# A nanobody against a bacterial glutaredoxin domain

A methionine, with its long and flexible hydrophobic side chain, sits in a loop of the glutaredoxin domain-containing protein from a Dehalococcoidia bacterium. The site around it is built mostly from loops, with contributions from helix and strand. The binder is a nanobody of 125 residues. Structures and outcomes alike are computed, so every effect on binding described here is a judgement about a modelled interface and not a measurement.

Target sequence: MPESVILYTVPHCGTCDRARAGLTDEGIDFEERNIMTRRDWFNEAAGYSISVPVILRGQKVQIGWGRSMGCLFQ

Starting nanobody sequence: DVQLVESGGGLVQPGGSLRLSCAASGRIFGILASGWFRQAPGKAREFVVAISSSGSTDDAVSLEGRFTISRDNAKNTVYLQINSLRPEDTAVYYCASIILLSPSSSSYGDRELYWGQGTLVTVSS

Predicted starting complex, target first:
């Protein structure tokens, strides 16, 4: 089965924008979860990081994008 | 073994100030971000303020700037200055840090979130 990919984001975060574009350019299907819209998504992301983006690829957790840690939770 | 230990909690009067510390120890190749959260009795843990490795900070808007984070990289220690304390600030305060566990040059290196055990702040009514 294909591995699910989840991208946790906040609005107005340039690193999140680059992560979204990067996943799209790689042809990766992903579910985006804006942590400011749902408390359960905020709690999920907080289990992995204190910054976004956070990318879950199956069992792997990626914090940030490229050399950037991303944007702190607000 | 990486450990975060908070200190500085206690009983304070309304209107007072308090400074919390969070010291990181163990095999640490870098602290990439640190933040403070709090949990009042019967409530969910909430975000207070965070600081990046570059020194950029973000705080919860509802706290009206009364909470200031700072960092001493030489000591692997993060501080929370709490001013104009109110009874509703009573909570257990937790620090959290994203720790680099290896000297990897990759942005996907060993980055892991750690939490302290918490320190209680009580603001007397």
């Amino acid at each position: 089965m294909p591995e699910s990919v989840i991208l946790y984001t906040v609005p107005h975060c340039g690193t999140c924008d680059r992560a979204r574009a990067g996943l799209t350019d790689e042809g990766i299907d992903f579910e985006e979860r804006n942590i400011m819209t749902r408390r359960d998504w905020f709690n999920e992301a907080a289990g992995y990081s204190i910054s976004v983006p956070v990318i879950l690829r199956g069992q792997k957790v990626q914090i940030g994008w490229g050399r950037s840690m991303g944007c702190l939770f607000q | 073994d990486v450990q975060l230990v908070e200190s500085g909690g206690g009983l304070v009067q309304p209107g007072g100030s308090l400074r919390l510390s969070c010291a990181a120890s163990g095999r640490i190749f870098g602290i990439l971000a640190s933040g403070w959260f709090r949990q009042a009795p019967g409530k969910a843990r909430e975000f207070v303020v965070a600081i990046s490795s570059s020194g950029s900070t973000d705080d919860a808007v509802s706290l009206e700037g009364r909470f200031t984070i700072s960092r001493d990289n030489a000591k692997n220690t993060v501080y929370l200055q709490i001013n104009s304390l109110r009874p509703e600030d009573t909570a257990v305060y937790y620090c959290a840090s994203i720790i680099l566990l290896s000297p990897s040059s990759s942005s996907y290196g060993d980055r892991e979130l750690y939490w302290g055990q918490g320190t209680l702040v009580t603001v007397s009514s």

Both chains are numbered sequentially, without an antibody numbering scheme. At the start, the nanobody's L32 in CDR1 meets that methionine, target M69. CDR2 gathers around target L72, framework residues cover target F42 and I50, and CDR3 reaches target Y48 to I50, Q62, I63, G66 and M69. Each design is made from, and compared with, the best so far, called the working design. Mutations are always in the nanobody.

## 1. R111N

R111N is predicted to bind more weakly. In the starting design, this CDR3 arginine hydrogen-bonds to the backbone of target I63. With asparagine, the model cannot place the nanobody reliably. Asparagine can also donate hydrogen bonds, but it is much shorter and uncharged, and may be unable to reach the same backbone.

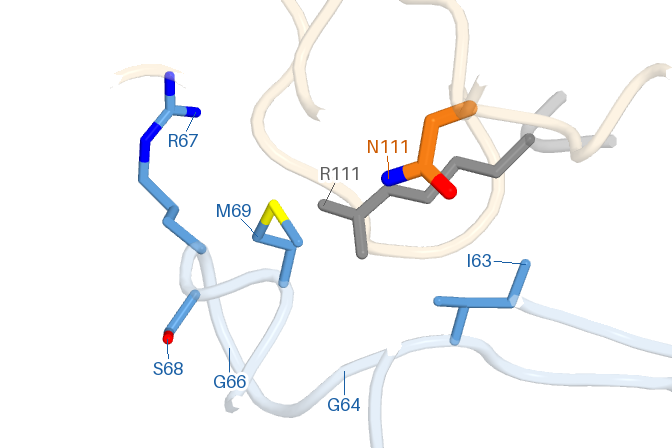
R111N beside target I63, G64 and G66 to M69, with the old side chain in gray, the new one in orange and target residues in blue. The close-ups each come from a single predicted structure, whose polar contacts are dashed; only those that persist from model to model count as bonds in the text.

## 2. D58S + L113A

D58S + L113A comes out far ahead in the prediction and becomes the working design. In CDR2, S58 keeps the aspartate's contact with target L72 and adds a hydrogen bond to the backbone of target F73. Replacing a carboxylate with a small hydroxyl plausibly suits these hydrophobic surroundings.

In CDR3, A113 only grazes target Y48, S49 and I63, whereas leucine rested against the first two. Framework R45 gains a hydrogen bond to the backbone of target A46, and nanobody I98 leaves target S49. Neither mutation can be credited alone.

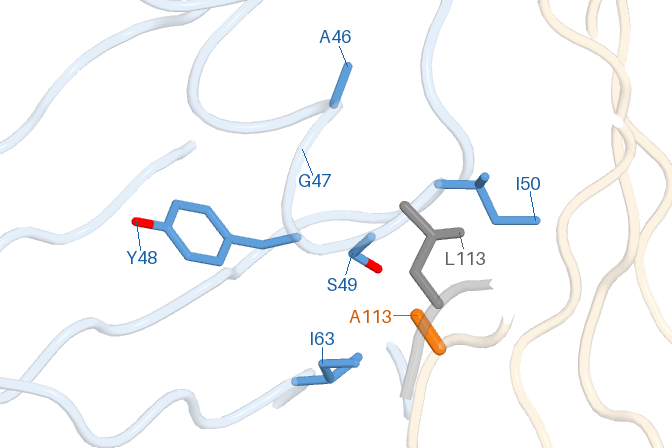
L113A with target A46 to I50 and I63.

## 3. S52L + R111F

With S52L + R111F, predicted binding is much weaker. L52 in CDR2 makes firmer contact with target L72 than serine did. F111 lies against target I63, R67, S68 and M69, but cannot make the arginine's hydrogen bonds to the backbone of target I63 and G66. The nanobody's R45 bond also goes. Added hydrophobic contact seems a poor exchange for these polar links, although either mutation could contribute.

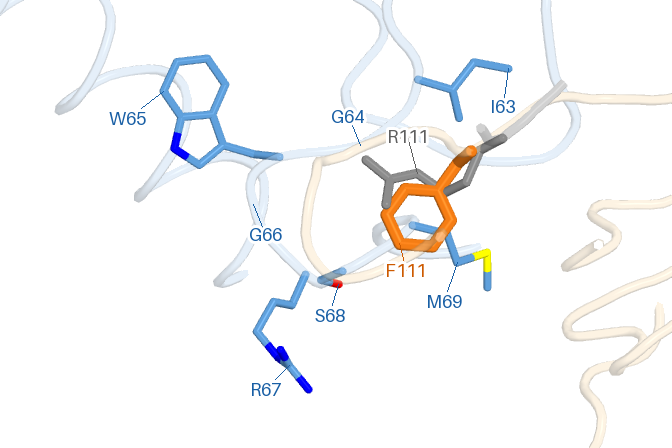
R111F with the target stretch from I63 to M69.

## 4. R111G + A113P

R111G + A113P falls far behind in the prediction, and no dependable binding arrangement emerges. Glycine removes the side chain that bonded to the target backbone and leaned on target M69. Proline replaces a lightly contacting alanine and restricts the CDR3 backbone. Lost bonds, an altered loop shape or both may be responsible.

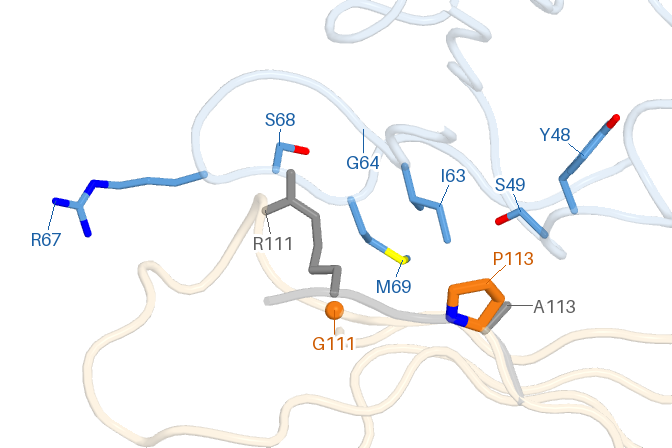
R111G + A113P laid onto the earlier design's pose, with target Y48, S49, I63 and R67 to M69.

## 5. Y108T + R111G

The pair Y108T + R111G is predicted to bind far more weakly, with the nanobody's position left uncertain. Y108 in CDR3 only brushes target Q62 and G66 in the working design, so it has little direct contact to lose. The missing arginine, shared with the previous design, is the likelier cause, though threonine is not cleared. The D58S + L113A design stays in place.

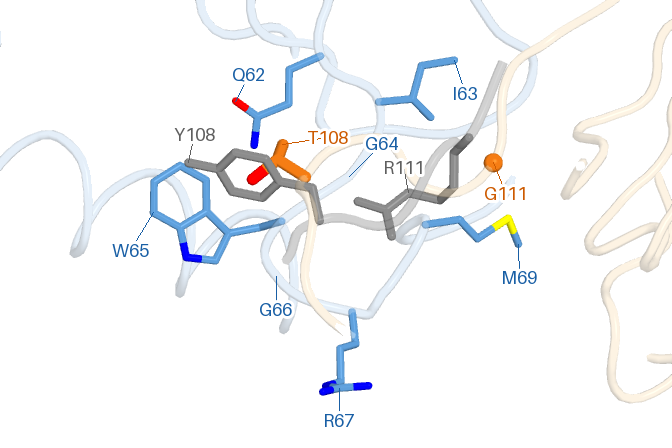
Y108T + R111G laid onto the earlier design's pose, with target Q62 to R67 and M69.

## 6. I51L

I51L comes out far behind in the prediction. Isoleucine and leucine at this CDR2 position both make only glancing contact with target L72, so the contacts do not explain the loss.

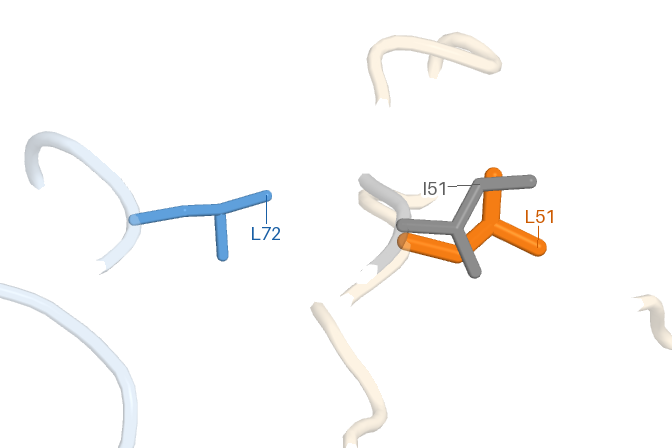
I51L next to target L72.

## 7. A113F

A113F is predicted to bind more tightly and is carried forward. Where alanine hardly reached the target, phenylalanine lies along target G47, Y48, S49 and I50. Nanobody R111 also gains contact with target I63, while R45 loses its bond to target A46. A broad, nonpolar ring probably suits this turn from helix into loop because it can cover backbone and side chains together.

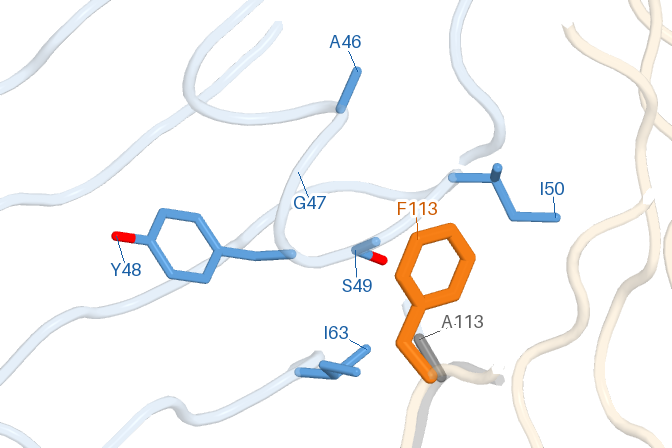
A113F with target A46 to I50 and I63.

## 8. S56M + F113Y

S56M + F113Y is predicted to bind much more weakly, and the model settles on no trustworthy complex. Methionine adds bulk in CDR2 where serine just skimmed target L72. Tyrosine adds a hydroxyl to the ring covering target G47 to I50, which could be costly if it is crowded or buried without a partner. The two effects cannot be separated.

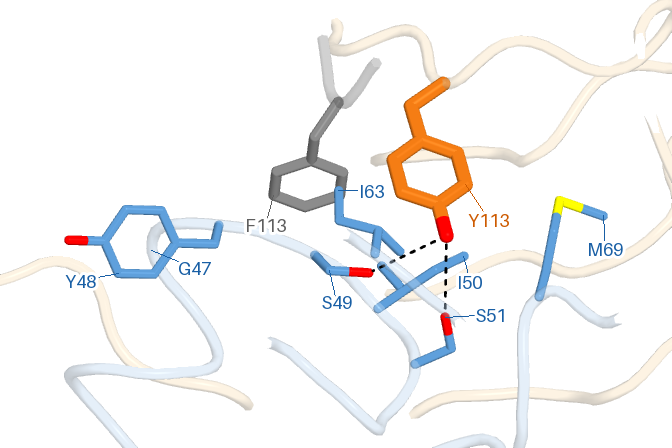
F113Y with target G47 to S51, I63 and M69.

## 9. I51L

Made in the working design that now carries F113, I51L leaves predicted binding about the same and is not kept. Either side chain again only grazes target L72. Framework F47 loses contact with target F73, and nanobody R111 loses a hydrogen bond to the backbone of target R67. The contrast with design 6 suggests that a mutation's cost can depend on the rest of the binder.

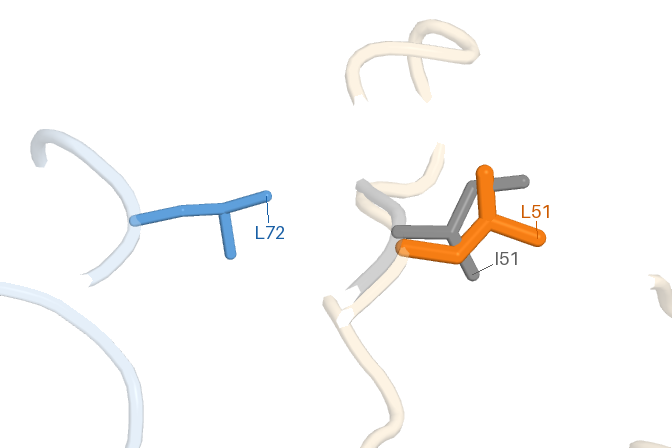
I51L beside target L72.

## 10. A33W + S107L

For A33W + S107L, the prediction is far weaker binding, with no reliable placement on the target. A33 in CDR1 fits against target I50 and M69, and S107 in CDR3 against target G66. Both are small residues already in contact, so larger ones may not fit. Tryptophan is the more drastic enlargement, but its effect is not isolated.

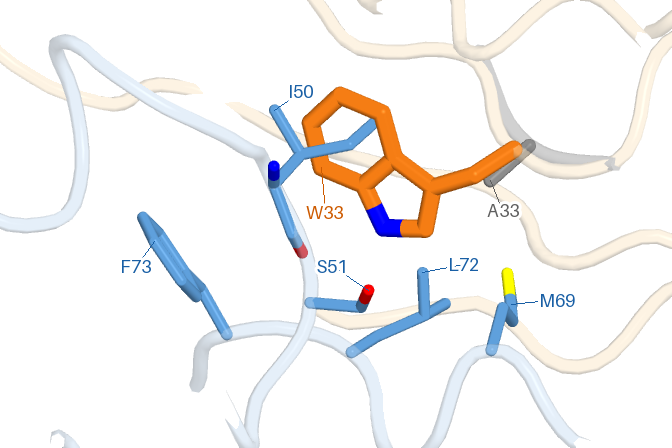
A33W laid onto the earlier design's pose, with target I50, S51, M69, L72 and F73.

## 11. L32F + Y108Q

L32F + Y108Q comes out behind in the prediction. Each new residue keeps its predecessor's partner, F32 touching target M69 and Q108 touching target Q62. The visible losses are at nanobody R111, which gives up its contact with target I63 and its bond to the R67 backbone. One or both mutations may disturb how CDR3 sits.

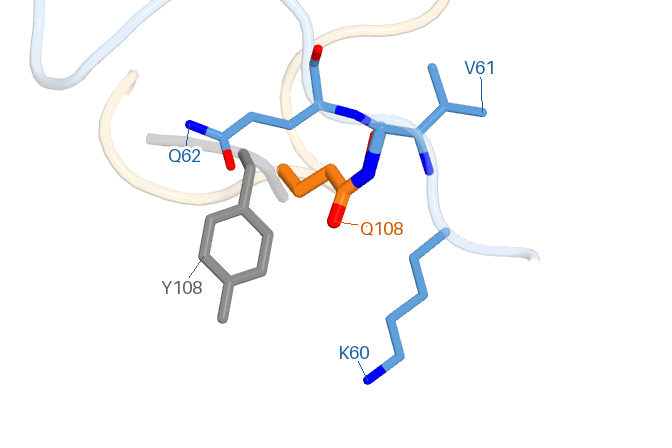
Y108Q with target K60, V61 and Q62.

## 12. S56L + S58R

Weaker binding is predicted for S56L + S58R. Leucine at 56 makes no more than serine's passing contact with target L72. Arginine at 58 still rests on L72 but lacks the hydrogen bond to the backbone of target F73. Nanobody F47 also leaves F73, and R111 loses its bond to target R67. The result is consistent with a preference for a small hydroxyl at 58, though L56 may share the cost.

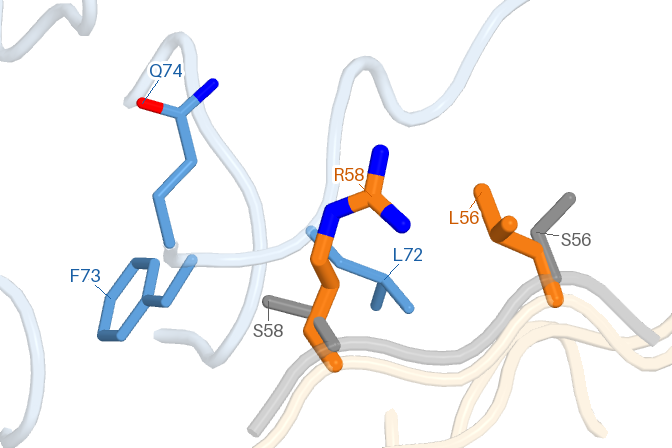
S56L + S58R with target L72, F73 and Q74.

## 13. S107K

S107K makes no clear difference to predicted binding, and serine stays. Lysine gives up the contact with target G66 and finds no lasting partner, perhaps because its flexible side chain turns toward solvent. The bond from nanobody R111 to target R67 also disappears. Neither interaction appears essential.

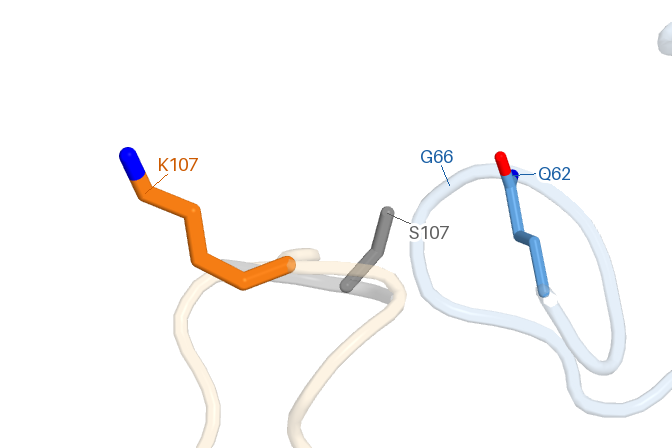
S107K with target Q62 and G66.

## 14. S52T

S52T comes out level in the prediction and is not adopted. Threonine keeps serine's contact with target L72 and, with its extra methyl group, also reaches target M69. There seems to be room for this small addition, but no evident reward.

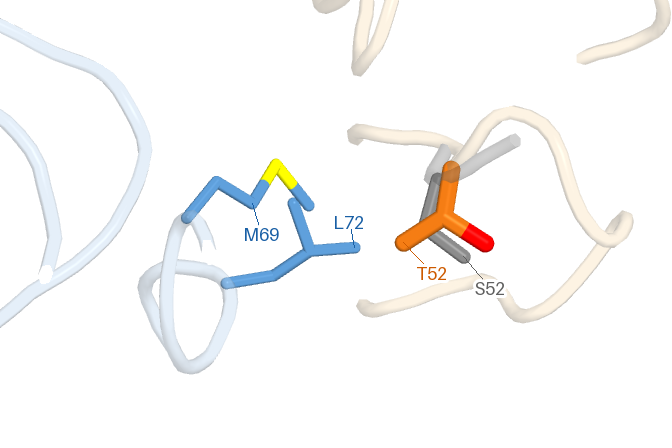
S52T with target M69 and L72.

## 15. Y108F + R111Y

Y108F + R111Y is predicted to bind far more weakly. F108 leaves target Q62 and only brushes G66. Y111 bonds to the backbone of target R67 and lies against R67, S68 and M69, but the arginine's bonds to target I63 and G66 are gone.

The nanobody shifts, separating its F47, A50 and I98 from target F73, L72 and I63, respectively. As in design 3, a ring appears unable to stand in for arginine's branched hydrogen-bonding tip, although F108 may contribute here.

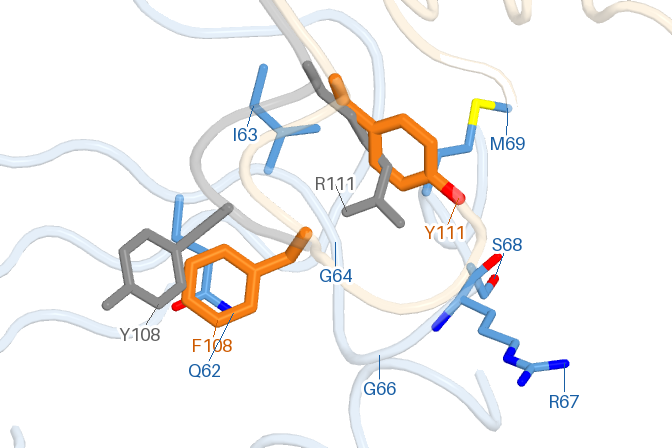
Y108F + R111Y with target Q62 to G64 and G66 to M69.

## 16. I98F

I98F ends up far behind in the prediction, with no convincing model of the complex. I98 in CDR3 nestles against target I50 and I63. Phenylalanine is also hydrophobic, so its larger, flat shape is the probable difficulty among these branched side chains.

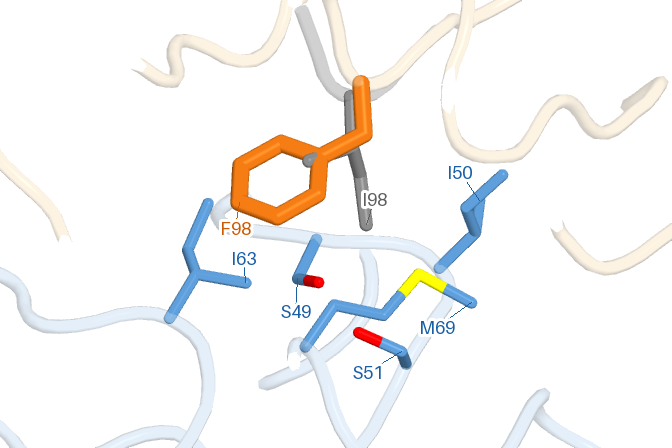
I98F laid onto the earlier design's pose, with target S49 to S51, I63 and M69.

## 17. Y108H

Tighter binding is predicted for Y108H, which becomes the working design. Tyrosine simply rested against target Q62. Histidine keeps that contact, hydrogen-bonds to Q62 and to the backbone of target G66, and also touches target W65. Nanobody R111 trades its backbone bond to target R67 for one to S68. A compact ring whose nitrogens can donate and accept hydrogen bonds seems well matched to this polar edge.

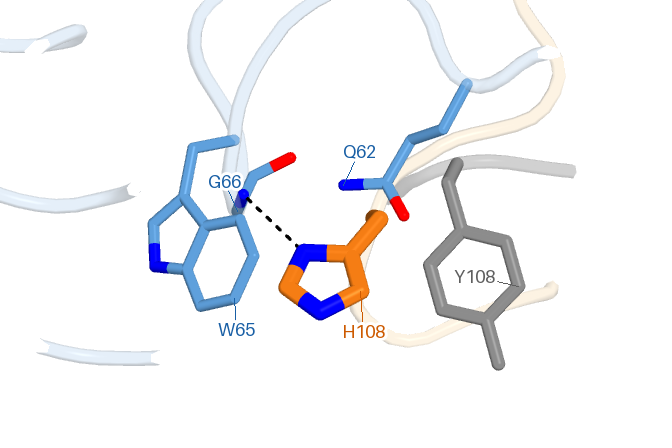
Y108H with target Q62, W65 and G66, the old binder laid onto the new pose.

## 18. H108R

H108R is predicted to bind much more weakly, so histidine is retained. Arginine holds no consistent contact with the target, forfeiting the interactions with Q62, W65 and G66. The nanobody shifts, and its L32, S52 and I98 lose target M69, L72 and I63, respectively. Hydrogen-bonding capacity alone appears insufficient without suitable length and geometry.

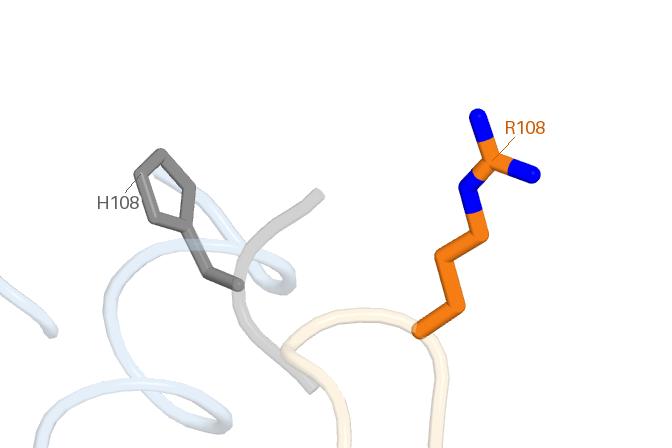
H108R with the old binder laid onto the new pose and no target residue near enough to be drawn.

## What this target wants from a binder

The best design overall is design 17, which differs from the start by D58S + Y108H + L113F. It is predicted to bind far more tightly than the starting nanobody, and its interface is modelled with confidence.

Final nanobody sequence: DVQLVESGGGLVQPGGSLRLSCAASGRIFGILASGWFRQAPGKAREFVVAISSSGSTSDAVSLEGRFTISRDNAKNTVYLQINSLRPEDTAVYYCASIILLSPSSSSHGDREFYWGQGTLVTVSS

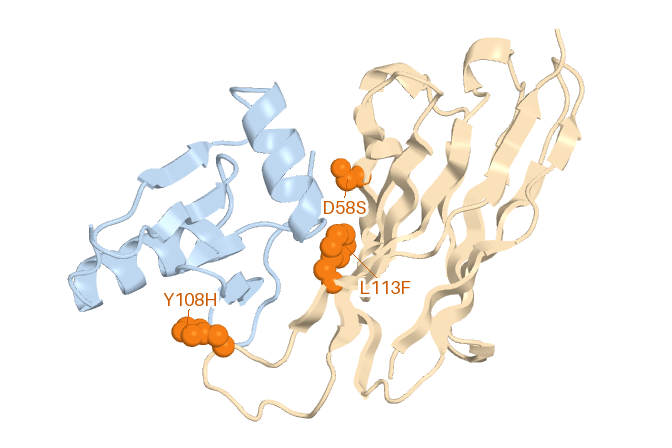
The whole final complex, with the target in pale blue, the nanobody in pale orange and the side chains that differ from the start as orange spheres.

The predictions favor a CDR3 that pairs hydrogen bonds with well-fitted hydrophobic contact. Position 111 suits arginine, which reaches the backbone of target I63, G66 and S68. Every design that replaces it comes out behind, although only asparagine is tested alone. Position 108 suits histidine, engaging target Q62, W65 and G66. Phenylalanine at 113 covers target G47 to I50, and isoleucine at 98 fits against target I50 and I63.

Elsewhere, the favored design keeps small residues at 33, 50, 52 and 58 around target I50, M69 and L72, with S58 bonding to the backbone of target F73. Nanobody L32 meets target M69, while framework F37 covers target A46 and I50, and F47 covers target F42 and F73.

The predictions argue against phenylalanine at 98 and arginine at 108. They also discourage bulk at 33, 56 and 58, and proline or tyrosine at 113, though that evidence comes only from paired mutations. T52 and K107 are tolerated without gain, while L51 is neutral in one background and very costly in another. Added contact alone is a poor guide to predicted binding here, especially when it costs hydrogen bonds to the target's backbone.